# Side-chain recognition between an antibody Fv and a carboxymuconolactone decarboxylase-like protein

The target was a carboxymuconolactone decarboxylase-like domain-containing protein.

Target sequence: MKLSSSFESFAKDAPEHQQAFGQLVKTWGDLSALEDKTNHLSYLAVLAATGKTSGIPFHVMLAKKSGASRQEVISAILIGLPAVGNEIINALPIAVEAYDVNESLNS

Starting Fv, numbered sequentially along each chain: VH: QVQLVQSGAEVKKPGASVKVSCKAFGYTFTNHILDWVRQAPGQGLEWVGWINAKNGLINYAQKFQGRVTMTRDTSISTAYMELSRLRSDDTAVYYCAREDNHFLALDIWGQGTMVTVSS VL: DIQMTQSPSSVSASVGDRVTIACRASESIYNFLNWYQQRPGKAPQLLIYATVNLHSGVPSRFSGSGSGTDFTLTINSLQPEDFATYYCQQMFSTPETFGGGTKLEIK

This is the structural model for those sequences.
């Protein structure tokens, strides 16, 4: 359930691997031809489709900061349903809850 | 080299306004959110708000709502923070800081702008 | 609002010592906890992001740990340049909040 316990072991037991992974994430993001909003929404679709729900709150927040609407986040979570089936719906309440928790994020 | 360069120190009277600038160098200005954080003399750090440089989306701390305005001019890669109806407890160093666009962290900070509010 | 409580408010230590600084969030921020170093008269500088990840150029004697509400910054083998004030920060929820700071002084 908690993303950070695995990251603690990663940083503690394999610090050089963890540093390389962090650099990969930054590099991959910098190399992307997608706008930031599209990157984060696309990432949410992957998390939802693979059941990696612990990362969803983080990427919802990044998407929202990049200007994603609530409807865009919902669409990103659900877009993979025809490909991977009903399990993807389990990600929806997590994403909506994360989006709604920061109601002060507005222009 | 990546850096944020802020405008110079300001001395203001209570009730006045101040506008601090933050010019970005060495990176694509519109790819990042810029935060404003202040620090009163001898005190800790206090978040004022952020602006998305691409689309102008803003978020202000409730404490400053109605007194702060954040803007940017993408043609000169510059963000601005204006604080109105100044009080003596607004005396602080005001920093701009860049958010990393893949992690929630402030990875580059400006040098700070001292704003002194005194009668 | 999420309150960030740092302890101790100050610490005196000798070069070569191991120093541990604590940060506690009033509610879960998962692993979205950053650490900053501020030398006197200077702007803060990012040390650690997402609880455990060293920012580029930060010496390996710095490490972070924790999850949820309880977080720790550790400096192994304290060096003269490490005298500074250290702040934890959450950006998970608005308003973004910082701990009160821990001033590190040499004995």
């Amino acid at each position: 359930m908690k993303l950070s316990s695995s990251f603690e072991s990663f940083a503690k037991d394999a610090p050089e691997h963890q540093q390389a992974f962090g650099q990969l994430v930054k590099t991959w993001g910098d190399l992307s031809a997608l706008e930031d909003k599209t990157n984060h929404l696309s990432y949410l679709a992957v998390l939802a489709a693979t059941g990696k729900t612990s990362g969803i709150p983080f990427h919802v927040m990044l998407a929202k900061k990049s200007g994603a609407s609530r409807q865009e986040v919902i669409s990103a979570i659900l877009i993979g349903l025809p490909a991977v089936g009903n399990e993807i719906i389990n990600a929806l309440p997590i994403a909506v809850e994360a989006y709604d928790v920061n109601e002060s994020l507005n222009s | 080299q990546v850096q944020l360069v802020q405008s110079g120190a300001e001395v203001k009277k209570p009730g006045a306004s101040v506008k601090v600038s933050c010019k970005a160098f060495g990176y694509t200005f519109t790819n990042h959110i810029l935060d404003w954080v202040r620090q009163a003399p001898g005190q800790g750090l206090e978040w004022v708000g952020w602006i998305n440089a691409k689309n102008g989306l803003i978020n202000y701390a409730q404490k400053f709502q109605g007194r702060v305005t954040m803007t940017r001019d993408t043609s000169i890669s510059t963000a601005y923070m204006e604080l109105s109806r100044l009080r003596s407890d607004d005396t602080a160093v005001y920093y701009c800081a860049r958010e990393d666009n893949h992690f929630l962290a402030l990875d580059i900070w400006g040098q700070g702008t001292m704003v002194t509010v005194s009668s | 609002d999420i309150q960030m409580t740092q302890s101790p408010s100050s610490v005196s230590a000798s070069v070569g010592d191991r120093v541990t600084i604590a940060c506690r969030a009033s509610e879960s921020i998962y692993n979205f906890l950053n650490w900053y170093q501020q030398r006197p008269g200077k702007a803060p500088q990012l040390l650690i992001y997402a609880t455990v990840n060293l920012h580029s150029g930060v010496p390996s004697r710095f490490s972070g740990s924790g999850s949820g509400t309880d977080f720790t910054l550790t400096i192994n083998s304290l060096q003269p340049e490490d005298f500074a004030t250290y702040y934890c920060q959450q950006m998970f929820s608005t308003p973004e909040t910082f701990g009160g700071g821990t001033k590190l002084e040499i004995k």

All structures and binding effects described here were computed rather than measured.

## Round 1: VH N31H and VL E96D

Predicted affinity for the variant with VH N31H and VL E96D stayed about level with the starting design, which remained the reference. In CDR-H1, histidine only grazed target D36, as asparagine had. In CDR-L3, the shorter aspartate gave up a marginal contact with target K65. Neither original contact appeared to contribute much.

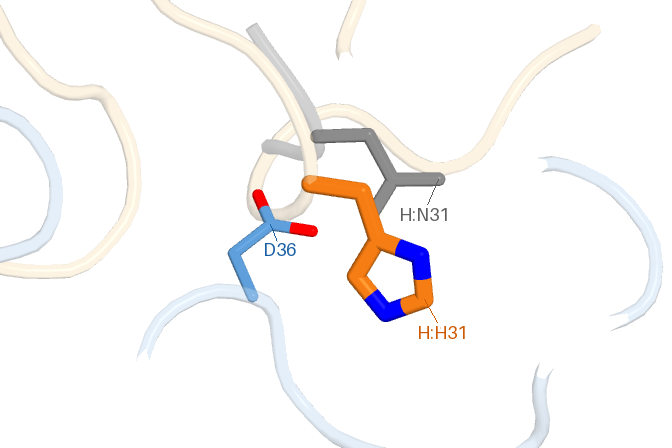
VH N31H beside target D36, with the old side chain gray, the new one orange and target residues blue. Throughout, dashed lines are the polar contacts of just the one model drawn; the text counts only contacts that most of the models share.

## Round 2: VH I58T

It seemed that VH I58T left predicted affinity roughly where it was, and the reference stood. Isoleucine in CDR-H2 had rested against target S107, whereas the smaller threonine found no lasting partner. A new contact between VL L54 and target Q19 may have compensated.

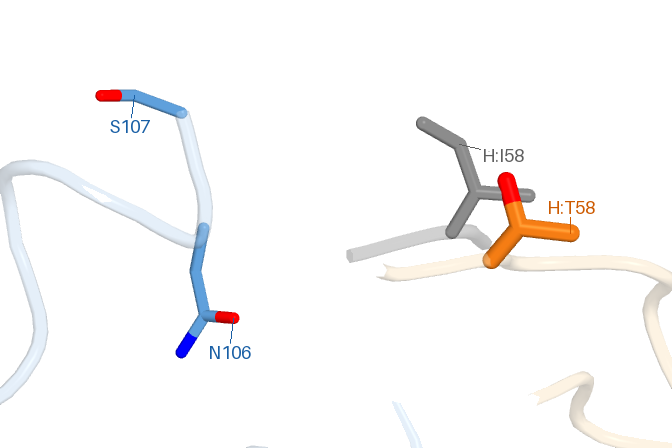
VH I58T with target N106 and S107.

## Round 3: VL H55Q

The VL H55Q substitution was essentially neutral for computed affinity and was not kept. Glutamine in CDR-L2 formed a hydrogen bond to target K26, where histidine had made no stable contact. Such a bond may barely repay the cost of displacing water from both partners.

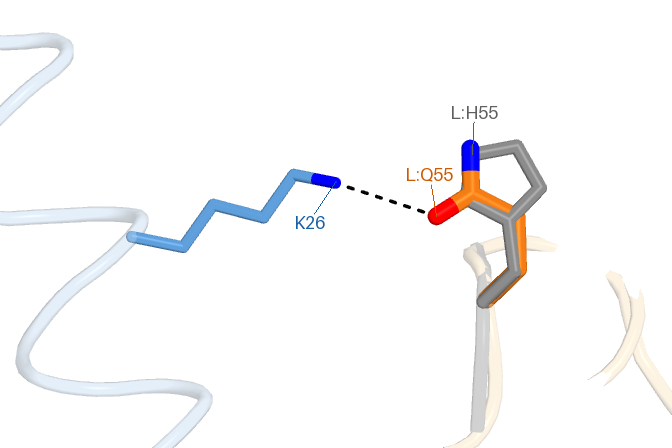
VL H55Q near target K26, with the old binder superimposed on the new pose.

## Round 4: VL F92R and VL P95S

With VL F92R and VL P95S, the binder was expected to bind far more tightly, and it became the reference. In CDR-L3, phenylalanine had only brushed target M61. Arginine instead hydrogen-bonded to the backbone of target E97 and A98 and lay against A98 and V101. Its guanidinium group suits backbone carbonyls, while its long stem offers nonpolar surface.

VL S95 made a backbone hydrogen bond to target E103, where proline had been unengaged. The pose also shifted: VL Y30 and F32 met target P57, VL F32 reached target M61, and VH K54 lost its salt bridge to target E35. This round alone could not divide the credit between the substitutions.

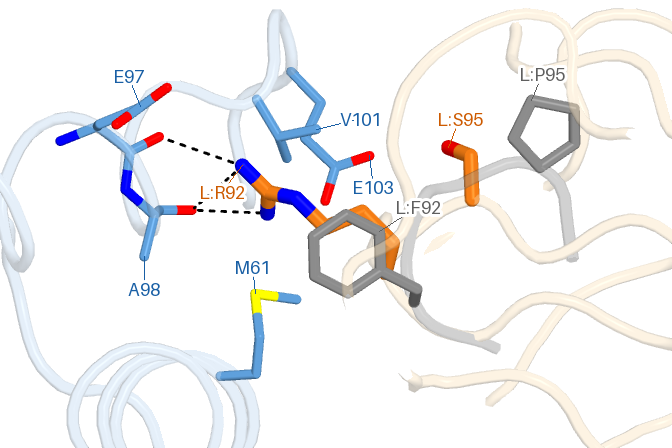
VL F92R and P95S with target M61, E97, A98, V101 and E103.

## Round 5: VL L54S

Engineered into the reference, VL L54S roughly preserved predicted binding and was not carried forward. Leucine in CDR-L2 had skimmed target Q18, and serine skimmed both Q18 and Q19. A hydrogen bond from VL T94 to target E103 disappeared without evident cost.

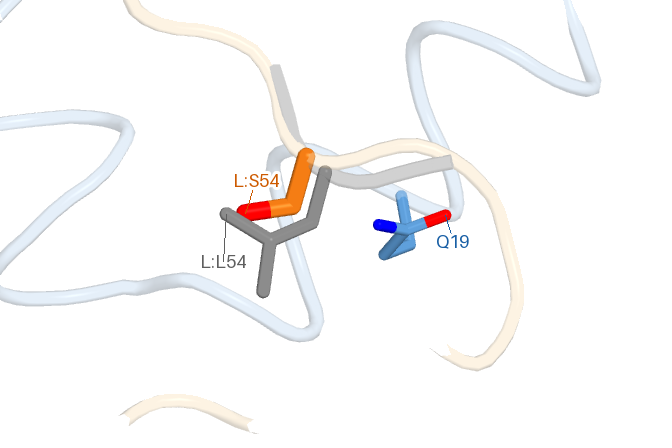
VL L54S beside target Q19.

## Round 6: VL V52W

Predicted affinity for the VL V52W variant went up, making it the reference. Valine in CDR-L2 had touched target F7, E8 and A11. Tryptophan covered target S4, F7 and E8 and hydrogen-bonded to E8, so the indole probably helped by combining a broad face with a donor.

Elsewhere, gains included a salt bridge from VH D107 to target K26 and packing of VH L104 against target M61, while VL N53 and G66 lost hydrogen bonds.

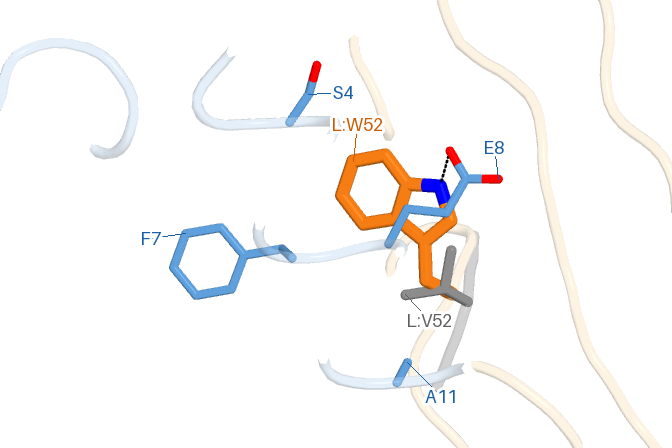
VL V52W with target S4, F7, E8 and A11.

## Round 7: VL R92L

VL R92L appeared to leave modelled affinity lower, so arginine stayed. Leucine still touched target V101 but lost the packing against A98 and the hydrogen bonds to the E97 and A98 backbone. Nonpolar contact alone seemed a poor replacement.

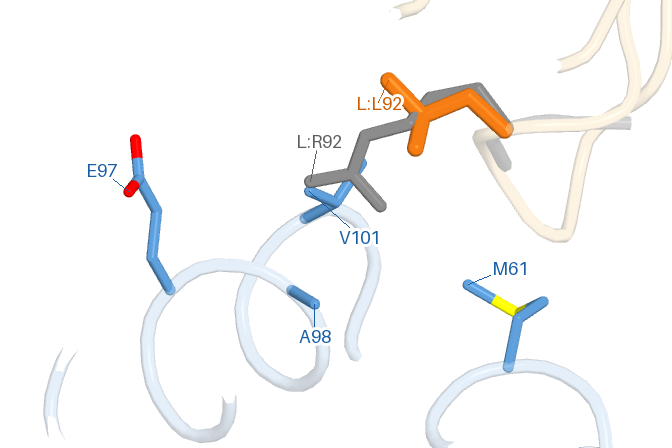
VL R92L with target M61, E97, A98 and V101.

## Round 8: VH I33E and VL W52N

The VH I33E and VL W52N substitutions greatly reduced predicted affinity and were dropped. Isoleucine in CDR-H1 had packed against target K65; glutamate, despite its complementary charge, scarcely reached K65 or S66. Asparagine exchanged the tryptophan's contacts with target S4, F7 and E8 for contact with A11 and hydrogen bonds to Q18. Lost nonpolar surface at either site, or both, could explain the decline.

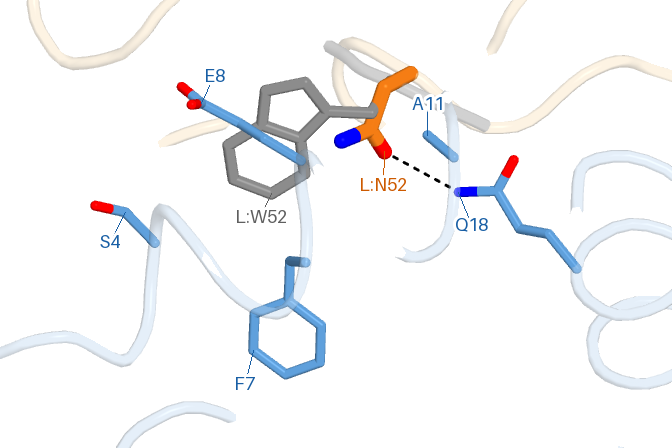
VL W52N with target S4, F7, E8, A11 and Q18.

## Round 9: VH L104I

With VH L104I, the binder was expected to bind less tightly, and leucine was retained. This CDR-H3 leucine had nestled against F58, M61 and L62 on a target helix. Isoleucine missed M61, and VH N101 lost its backbone hydrogen bond to target H40. Because the two side chains are isomers, shape was the likely cause.

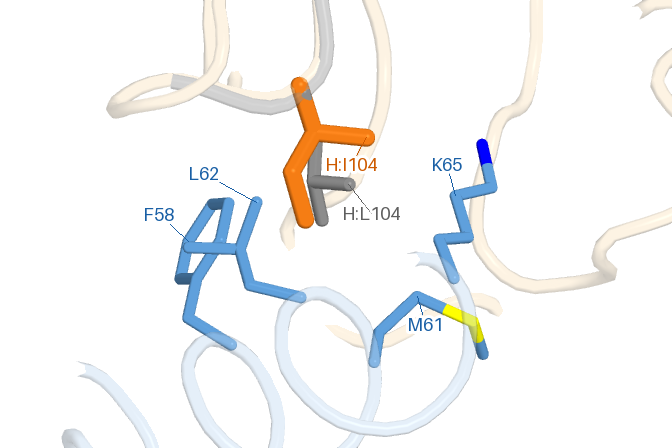
VH L104I with target F58, M61, L62 and K65.

## Round 10: VH D100E

Introduced into the reference, VH D100E left computed binding much the same and was not adopted. The CDR-H3 aspartate's salt bridge to target K26 gave way to simple packing by glutamate, and VH D107 also lost its bridge to that lysine. These ion pairs apparently offered little net benefit.

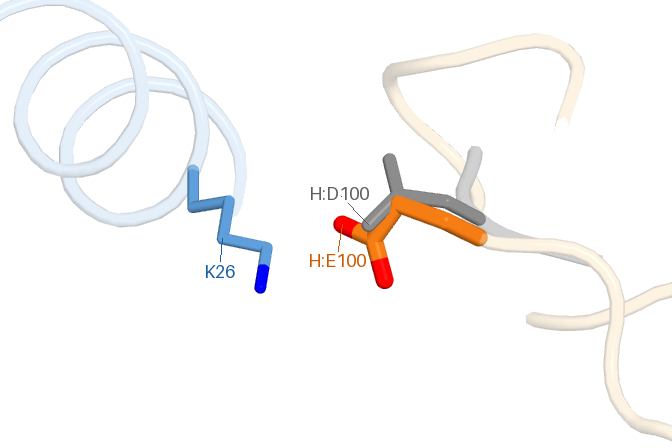
VH D100E beside target K26.

## Round 11: VL N53T

Predicted affinity for the VL N53T variant stayed about the same, leaving the reference in place. Threonine in CDR-L2 kept the asparagine's packing against target Q18 and added a hydrogen bond to it. Gains and losses elsewhere, including loss of the VH L104 contact with target M61, may have balanced out.

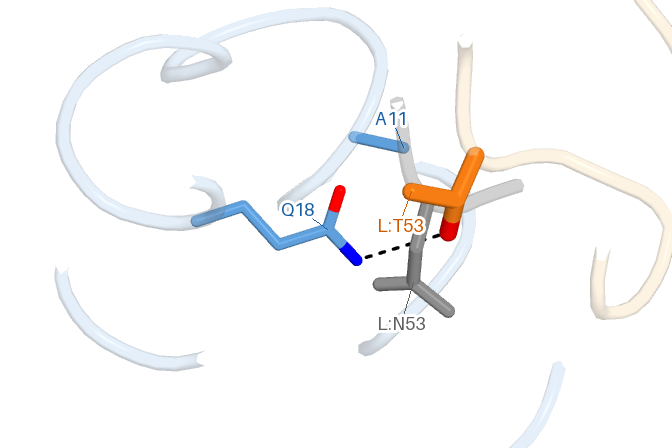
VL N53T with target A11 and Q18.

## Round 12: VH L104V

VH L104V seemed to leave predicted affinity far lower and was discarded. Like isoleucine, valine kept target F58 and L62 but missed M61. Among other changes, VL R92 lost its hydrogen bond to target E97. Branching next to the backbone probably fitted this site poorly, and valine's smaller size may have deepened the penalty.

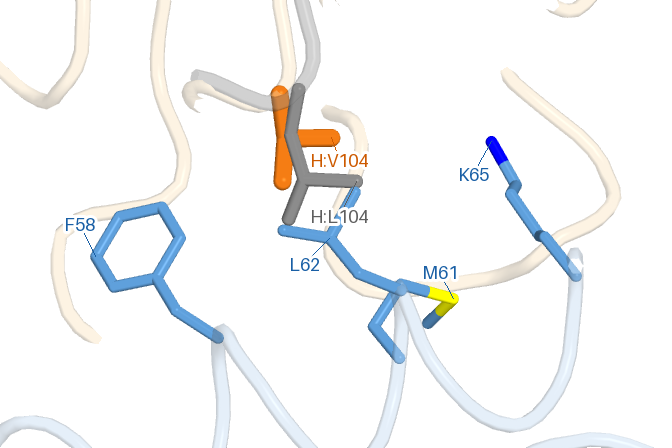
VH L104V with target F58, M61, L62 and K65.

## Round 13: VL R92F

The VL R92F substitution reduced modelled affinity, and the reference held. Phenylalanine touched target V101 but could not donate hydrogen bonds to the E97 and A98 backbone. Because VL S95 remained, this reversion isolated a contribution from arginine, although it left the serine's value open.

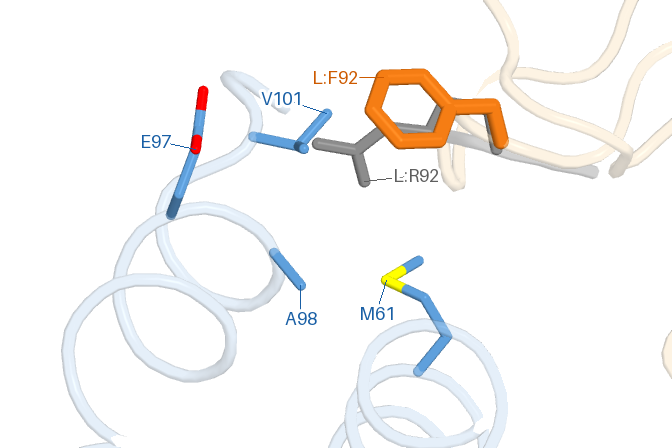
VL R92F with target M61, E97, A98 and V101.

## Round 14: VH N52G and VL R92M

With VH N52G and VL R92M, weaker binding was expected, and neither was kept. Glycine removed a CDR-H2 hydrogen bond to the backbone of target K65. Methionine, though long and flexible like arginine, retained only the contact with target V101. Both sites lost bonds to the target backbone, and their costs could not be separated.

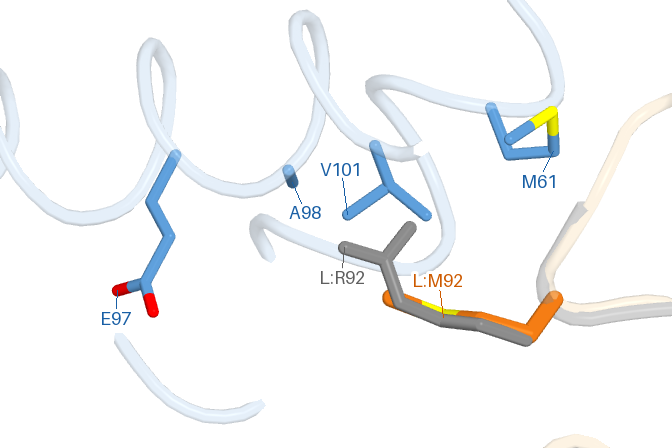
VL R92M with target M61, E97, A98 and V101.

## Round 15: VL F32M

Built into the reference, VL F32M tightened predicted binding and was carried forward. Methionine in CDR-L1 lay against target P57, F58 and M61, just as phenylalanine had, so the contacts did not explain the gain. A flexible chain may have followed this surface better than a rigid ring.

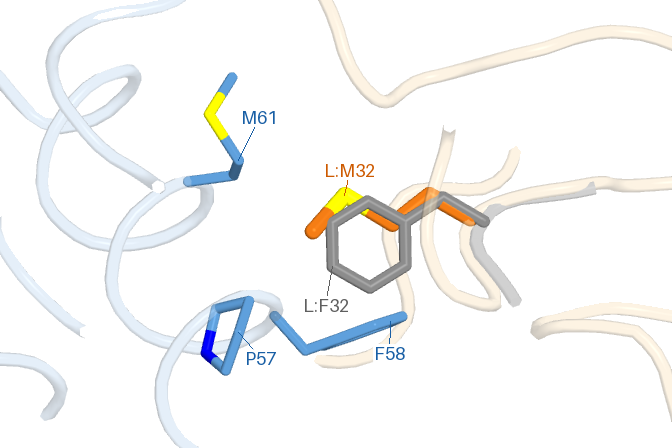
VL F32M with target P57, F58 and M61.

## Round 16: VL R92H

Predicted affinity for the VL R92H variant went down, and arginine remained. Histidine touched target V101 but, although able to donate hydrogen bonds, was probably too short to reach the E97 and A98 backbone. VL M32 also lost contact with target M61.

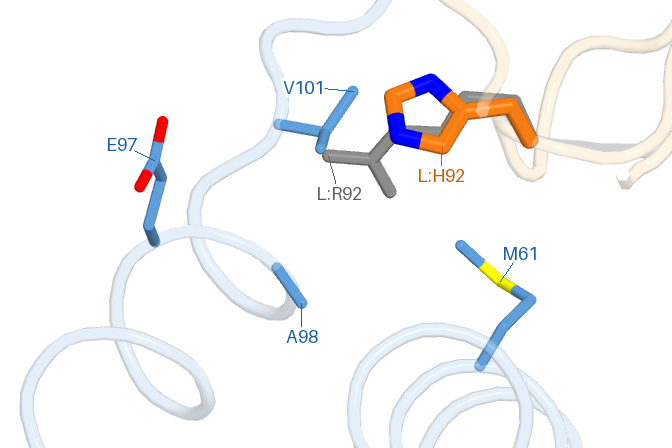
VL R92H with target M61, E97, A98 and V101.

## Round 17: VH N31S

It seemed that VH N31S left computed affinity about where it was, so the reference was unchanged. Serine, like asparagine and histidine at this CDR-H1 position, hardly met target D36. VH N101 lost its hydrogen bond to that aspartate with no clear penalty.

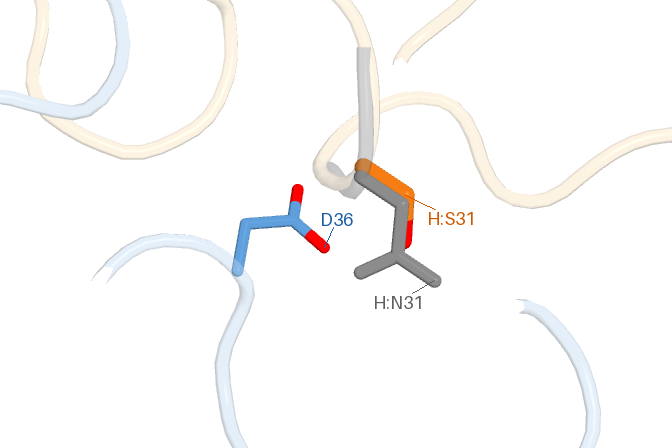
VH N31S beside target D36.

## The final design and the target's preferences

The best design carried VL F32M, V52W, F92R and P95S with an unchanged VH. It was predicted to bind far more tightly than the start, through a confidently modelled interface.

Final Fv: VH: QVQLVQSGAEVKKPGASVKVSCKAFGYTFTNHILDWVRQAPGQGLEWVGWINAKNGLINYAQKFQGRVTMTRDTSISTAYMELSRLRSDDTAVYYCAREDNHFLALDIWGQGTMVTVSS VL: DIQMTQSPSSVSASVGDRVTIACRASESIYNMLNWYQQRPGKAPQLLIYATWNLHSGVPSRFSGSGSGTDFTLTINSLQPEDFATYYCQQMRSTSETFGGGTKLEIK

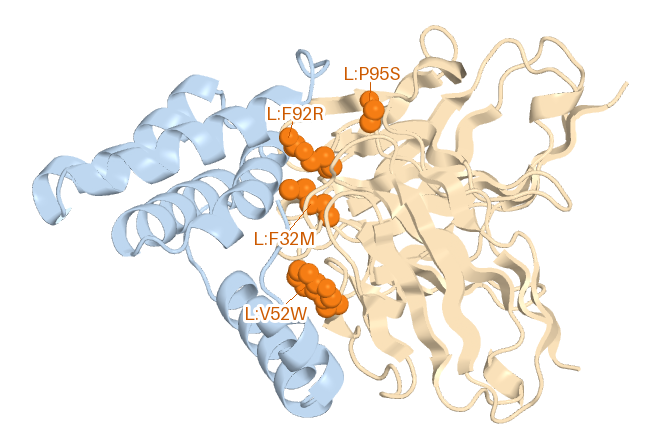
The final complex, with the target pale blue, the binder pale orange and side chains that differ from the start as orange spheres.

The predictions favored well-fitted nonpolar side chains against target P57, F58, M61 and L62, namely leucine at VH 104 and methionine at VL 32. They also favored arginine at VL 92, a long donor reaching the backbone of target E97 and A98, and tryptophan at VL 52, a broad ring over target F7 and E8. Target K65 was held by VH I33, W50, N52 and E99 and by VL T94 and E96, though none of these was tested alone.

The predictions argued against β-branched residues at VH 104, against shorter or nonpolar replacements for VL R92, and against making VH 33 acidic while making VL 52 small and polar. Adding a hydrogen bond to target Q18 or K26 brought no clear return. Overall, they favored close packing and bonds to the target backbone over further contacts with its flexible polar side chains.